A binder for this site on ThiS, the sulfur carrier protein from Mogibacterium, faces mixed chemistry. One helix exposes the nonpolar Ile14, Ile15, Ile18 and Met19, while another presents charged Asp43 and polar Ser47 among further greasy residues. The problem is to cover the nonpolar surface without leaving polar groups buried and unpaired. All structures and binding effects here, however plausible, are computed rather than measured.

The target sequence is: MTAANKRIEGNRQIIKSIMKGGENLIKVNGKEIEYTSGMTVQDLVISLSYSTSCIAVERLGEIIPKKNYADTLINDGDKIEIVCLMGGG

The starting nanobody, which is the first lead, is: QVQLQESGGGLVQAGDSLRLSCTTSGSSVSRHATGWFRQAPGEEREFGASIYSDGGTNYADSVKGRFTISRDNAKNTVYLQMNSLKAEDTAVYYCAAVPLASLGREDGELYWGQGTQVTVSS

Here is the predicted structure of the unmutated complex.
């Protein structure tokens, strides 16, 4: 095991300790996803590796404007749809 | 350039209280989960307490009921109030911050302060 791999694993264990007990469930595109209390829509899309420039996010039937991603908190039990607005290129 | 700076450590007697501070620059504490860890000489770093972005908290059993973590967003600072201190609490105390956008990423970032010494004499 390399020194870099040992550091990455150590960091992940530290992060798990900090976040223990803070996880809840939401639905994203029909799948249950663990989320952490206090996350915003922006945090969620980044953590799922979406590019915000090419998506739309719908929460509970309403489109979230991109300008509001950073200010919109994820709630326990939320149902979120993320769609890519651009086809292949 | 997220930077964390701990303060408030010192030498106290068993039964005393101390309050540690962790002040953040380069980012907002409201966008992080923040934790306090401690490390005694020759031991591995041990989790003590954390506060989530929404204000929820988590404590290790060894400190539950004696330590309280809190946050002041206006001062960009997380506090650890330590009451009823014991000799076993002697350690270097570190704060650590995890941006919420890093949580699901394998290359997610984790930031540490430099540490502050707490020494509890019996």

Numbering is sequential along each chain, with no antibody scheme applied. Every substitution is in the nanobody, and each mutant is compared with the current lead.

The first mutant changes Gly104 to Leu in CDR3, where the glycine only grazes target Ser47. The result is a large predicted gain, and this becomes the current lead. Leu104 packs against target Ile33, Ser47 and Leu48, and the backbones of binder residues 103 and 104 hydrogen-bond to Ser47. The side chain probably covers nonpolar surface that glycine leaves bare.

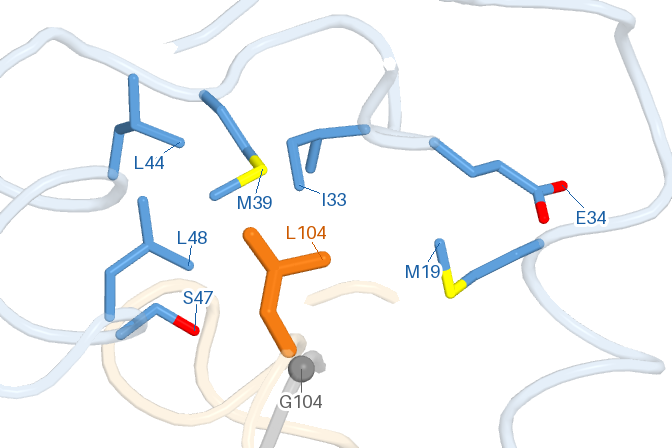
Gly104 to Leu near target Ile33, Ser47 and Leu48, with the old side chain gray, the new one orange and target residues blue. Throughout, dashed lines are the polar contacts of just the one model drawn; the text counts only contacts that most of the models share.

Next, Gly56 to Arg in CDR2, a position without steady target contact, is paired with Leu104 to Gly, at the Ile33 and Leu48 patch. Predicted binding is greatly reduced. Arg56 hydrogen-bonds to the backbone of target Gly22, but the packing at 104 disappears. That loss is the likely cause, although the arginine's own effect is unknown.

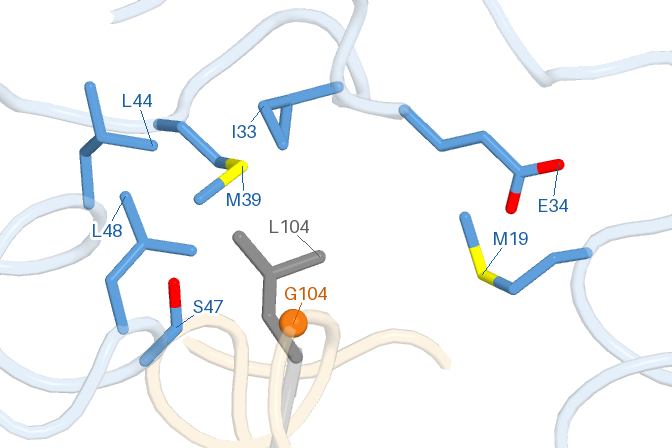
Leu104 to Gly beside target Ile33, Ser47 and Leu48.

Another mutant combines Ser53 to Phe in CDR2 with Ala101 to Gly in CDR3. The serine rests on target Gly38; the alanine touches Ile46 and shares a backbone hydrogen bond with Ser47. This is a far poorer predicted binder. Phe53 reaches target Met19 and Thr36, while Gly101 loses both of alanine's interactions. Either substitution could be responsible.

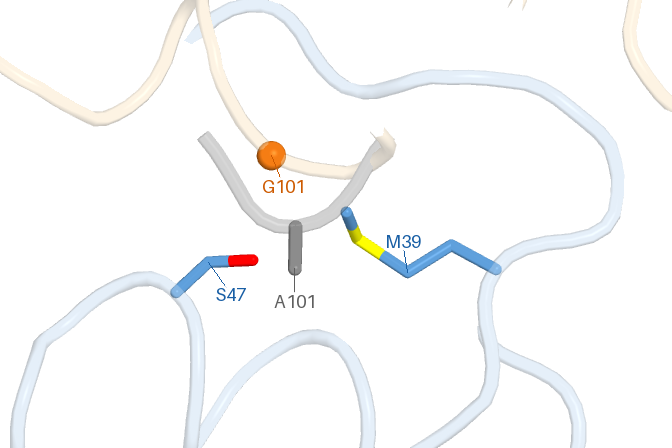
Ala101 to Gly near target Met39 and Ser47, with the old binder laid onto the new pose.

Ala101 to Gly is then made alone, at the same contact with Ile46 and Ser47. It gives a clear predicted loss. Glycine merely brushes target Thr36, Met39 and Ser47, suggesting that alanine's methyl both packs and steadies the loop for hydrogen bonding. The double mutant's steeper fall hints that Phe53 adds a cost.

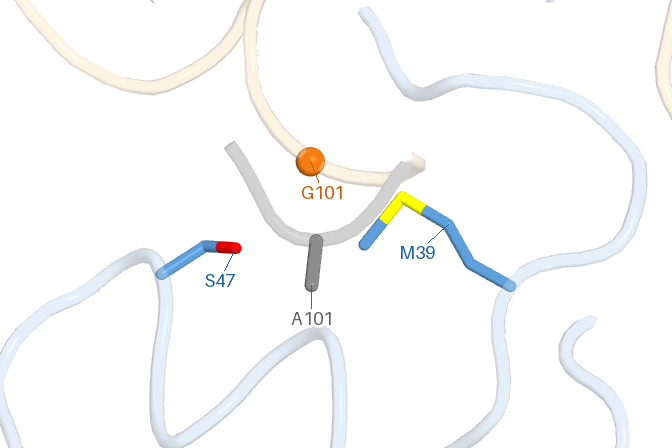
Ala101 to Gly alone, by target Met39 and Ser47, with the old binder superimposed on the new pose.

Further along CDR3, Gly108 to Pro replaces a residue in faint contact with target Ile15. Predicted binding is improved, and the current lead now carries Leu104 and Pro108. The proline ring sits against Ile15. It probably helps by adding nonpolar contact and restricting the loop's flexibility.

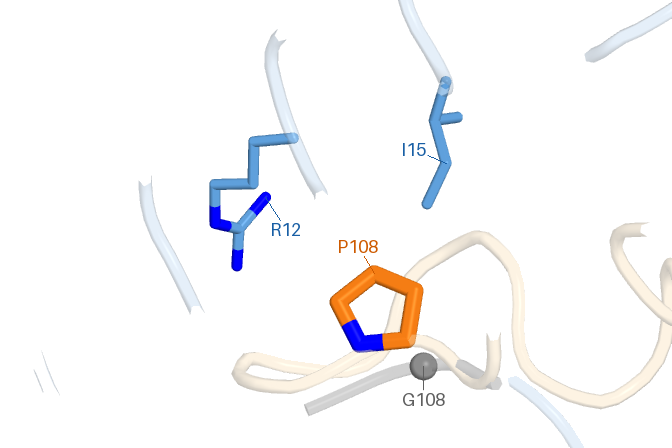
Gly108 to Pro next to target Arg12 and Ile15.

Thr34 to Ala in CDR1, where threonine skims target Ile18, comes with Pro108 to Leu, at the Ile15 contact. The pair is expected to hurt considerably. Ala34 still skims Ile18, and Leu108 reaches target Asn11, Arg12 and Ile15, so wider contact does not ensure a gain. Losing proline's rigidity or threonine's support within the nanobody may be to blame.

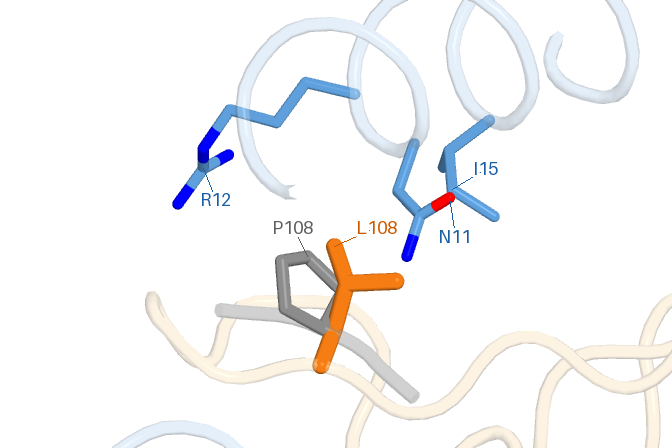
Pro108 to Leu among target Asn11, Arg12 and Ile15.

The next mutant joins Tyr52 to Leu in CDR2 with Leu104 to Phe. The tyrosine lies against target Met19, Gly21 and Gly22 and hydrogen-bonds to the Lys20 and Gly22 backbone; the leucine covers Ile33, Ser47 and Leu48. It is a better predicted binder, and both substitutions join Pro108 in the current lead. Leu52 keeps only Met19, whereas Phe104 retains leucine's partners and adds target Thr36, Met39 and Leu44. The ring may fill this pocket more completely, though the comparison cannot divide the credit.

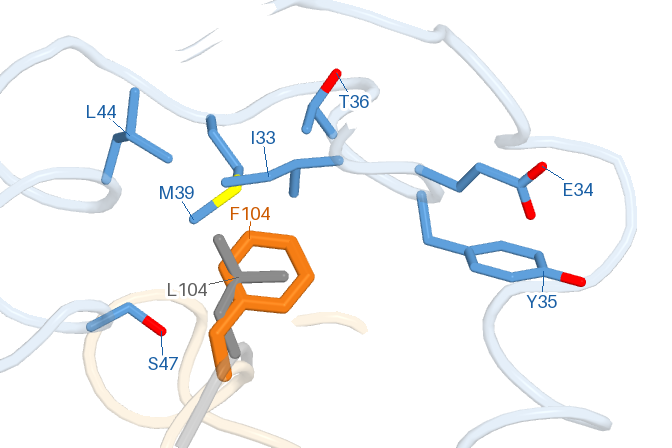
Leu104 to Phe amid target Ile33, Thr36, Met39, Leu44 and Ser47.

Asp54 to Leu alters a CDR2 residue resting on target Gly38. A large predicted loss follows. The nanobody shifts, placing Leu54 on target Met39 and Ser47, and binder Arg31 loses its salt bridge to Asp43 and its hydrogen bond to Gly38. The new packing apparently cannot make up for these polar links.

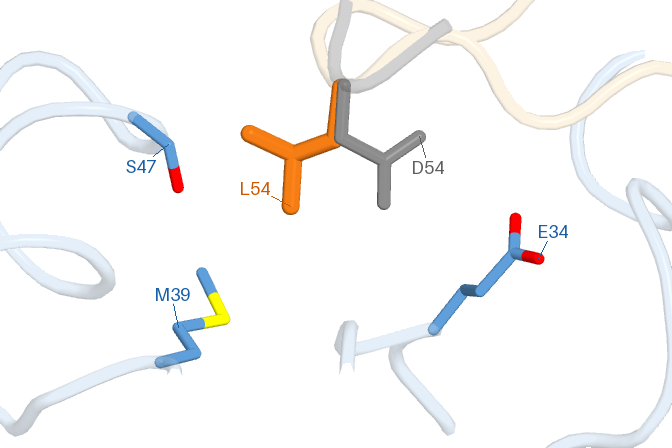
Asp54 to Leu near target Glu34, Met39 and Ser47, with the old binder overlaid on the new pose.

In CDR3, Val98 to Met and Glu109 to Met are made together. Valine packs on target Ile15, which the glutamate hardly reaches. Predicted binding is sharply reduced. Met98 touches both Ile15 and Met19, Met109 finds no steady partner, and binder Phe104 loses target Thr36. Crowding or the lost charge might matter, but the contacts offer no clear explanation.

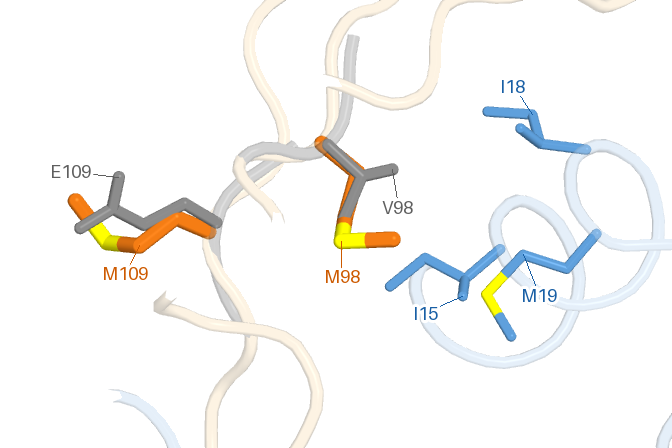
Val98 to Met and Glu109 to Met, with target Ile15, Ile18 and Met19.

Leu110 to Ala shortens a CDR3 side chain lying on target Asn11 and Ile14. This substitution is expected to hurt badly. Alanine keeps Asn11 but no longer reaches Ile14, probably leaving a gap against the nonpolar face of the helix.

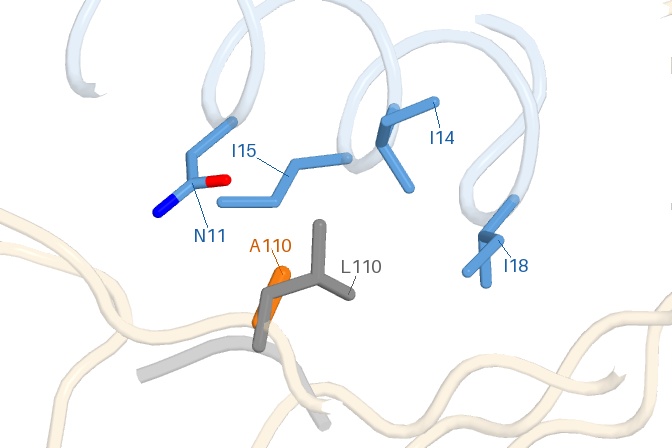
Leu110 to Ala facing target Asn11, Ile14, Ile15 and Ile18.

Pro108 to Glu and Leu110 to Gly together alter the residues covering target Ile15, Asn11 and Ile14. The mutant is a much poorer predicted binder. No reliable pose emerges, so new contacts cannot be assigned. A charge beside Ile15 and a missing side chain beside Ile14 are both plausible liabilities.

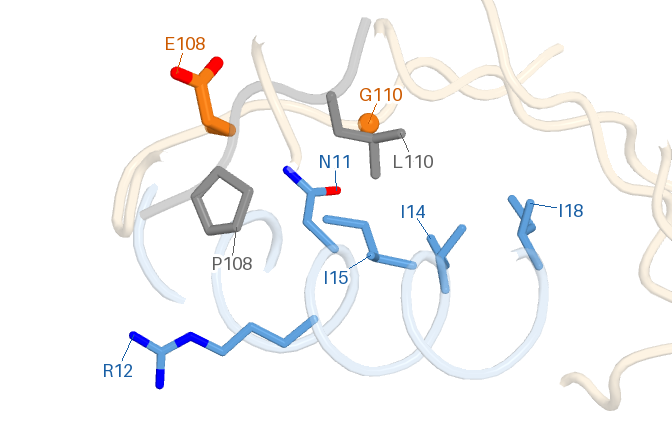
Pro108 to Glu and Leu110 to Gly along target Asn11, Arg12, Ile14 and Ile15.

Phe104 to Leu, with Leu52 retained, changes the residue nestled among target Ile33, Thr36, Met39, Leu44, Ser47 and Leu48. Predicted binding is reduced. Leucine keeps the backbone hydrogen bond to Ser47 but gives up Thr36, Met39 and Leu44. This isolates the ring's benefit and fits a preference for fuller packing: phenylalanine over leucine, and leucine over glycine.

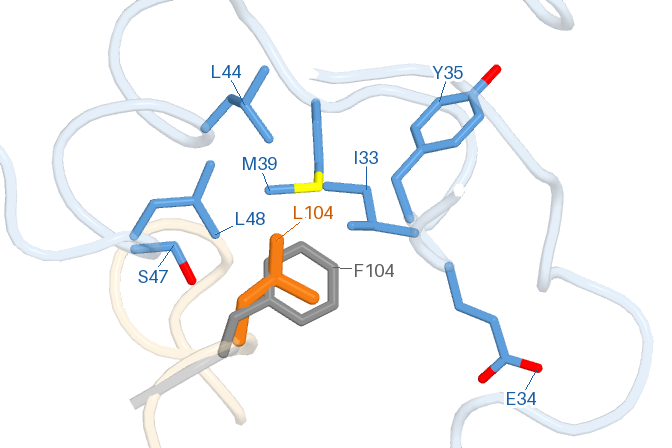
Phe104 to Leu within reach of target Ile33, Met39, Leu44, Ser47 and Leu48.

Arg31 to Ser in CDR1 accompanies Leu52 to Asn. The arginine pairs with target Asp43 and the Gly38 backbone, while the leucine covers Met19. The predicted loss is large. Ser31 has no lasting contact, and Asn52 only brushes its target neighbours. A salt bridge and a nonpolar contact vanish together, and either could account for the decline.

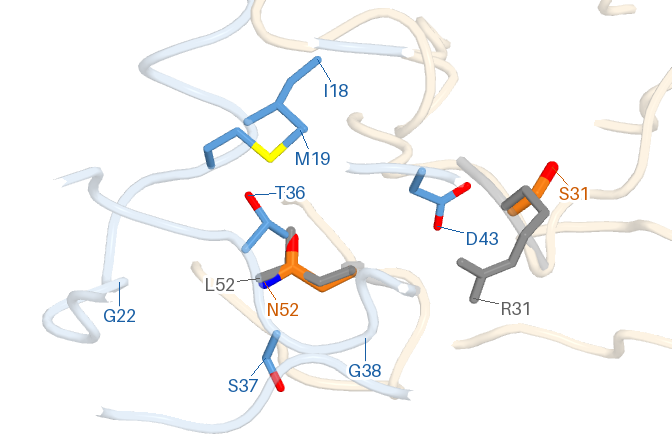
Arg31 to Ser and Leu52 to Asn around target Met19, Gly38 and Asp43.

Asp54 to Thr revisits the contact with target Gly38. It yields a far poorer predicted binder. Threonine scarcely touches Ser37 and Gly38, a change too small to explain the result well. Since leucine also fares badly here, aspartate's charge or its influence on loop shape may matter.

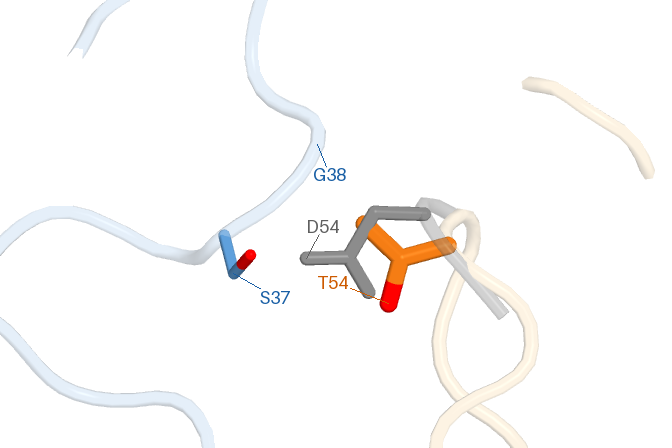
Asp54 to Thr beside target Ser37 and Gly38.

Leu100 to Gly and Leu103 to Phe both fall in CDR3. Leu100 lies against target Met19, Met39 and Asp43; Leu103 also touches Met19, and its backbone hydrogen-bonds to Ser47. Predicted binding is strongly reduced. The modelled pose is uncertain, so a cavity at 100 and crowding at 103 remain only possibilities.

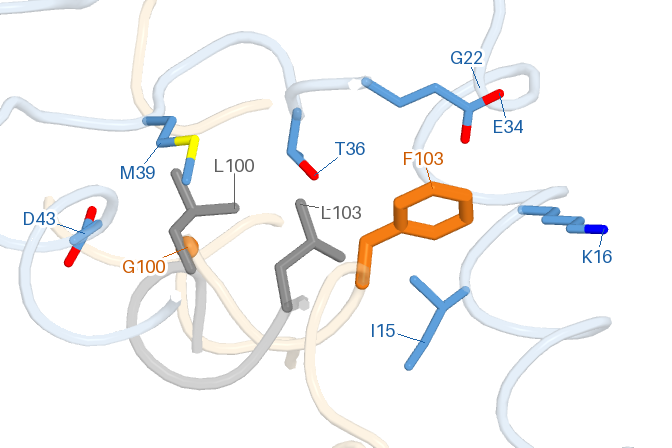
Leu100 to Gly and Leu103 to Phe, with target Ile15, Thr36, Met39 and Asp43.

Gly35 to Val in CDR1 is combined with Leu110 to Phe. The glycine just reaches target Ile18, and the leucine covers Asn11 and Ile14. This brings a large predicted loss, with no dependable pose. Either larger side chain might obstruct the close approach of the target helix.

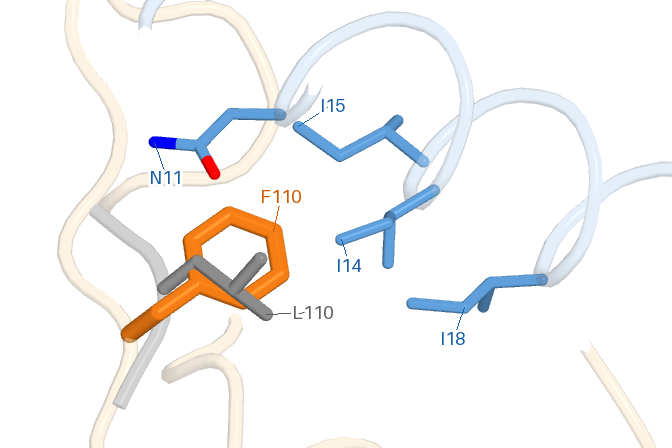
Leu110 to Phe opposite target Asn11, Ile14, Ile15 and Ile18.

The best design overall carries Tyr52 to Leu, Gly104 to Phe and Gly108 to Pro. It has a confidently modelled interface and is a far better predicted binder than the starting nanobody.

Its sequence is: QVQLQESGGGLVQAGDSLRLSCTTSGSSVSRHATGWFRQAPGEEREFGASILSDGGTNYADSVKGRFTISRDNAKNTVYLQMNSLKAEDTAVYYCAAVPLASLFREDPELYWGQGTQVTVSS

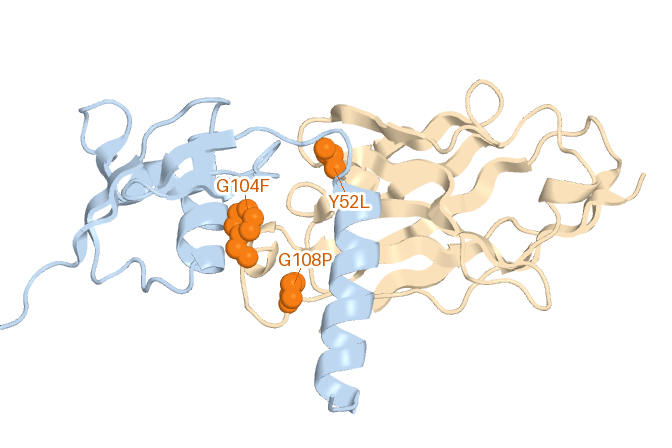
The final complex, with the target pale blue, the binder pale orange and side chains that differ from the start as orange spheres.

The predictions favor well-fitted nonpolar side chains, mainly in CDR3. Position 104 does best with phenylalanine in the pocket around target Ile33, Met39, Leu44 and Leu48. Proline at 108 suits Ile15, leucine at 110 covers Ile14, and alanine at 101 meets Ile46 while the loop's backbone bonds to Ser47. Binder Leu52, Leu100 and Leu103 gather on target Met19, and framework Phe37, Phe47 and Trp112 rest on the same helix, though their individual importance is not established.

At the polar edge, the predictions favor keeping binder Asp54 by target Gly38 and, less certainly, Arg31 opposite Asp43. They argue against trimming positions 101, 104 or 110, replacing Asp54 with leucine or threonine, and adding bulk indiscriminately, since several mutants with larger side chains reach more of the target yet are poorer predicted binders.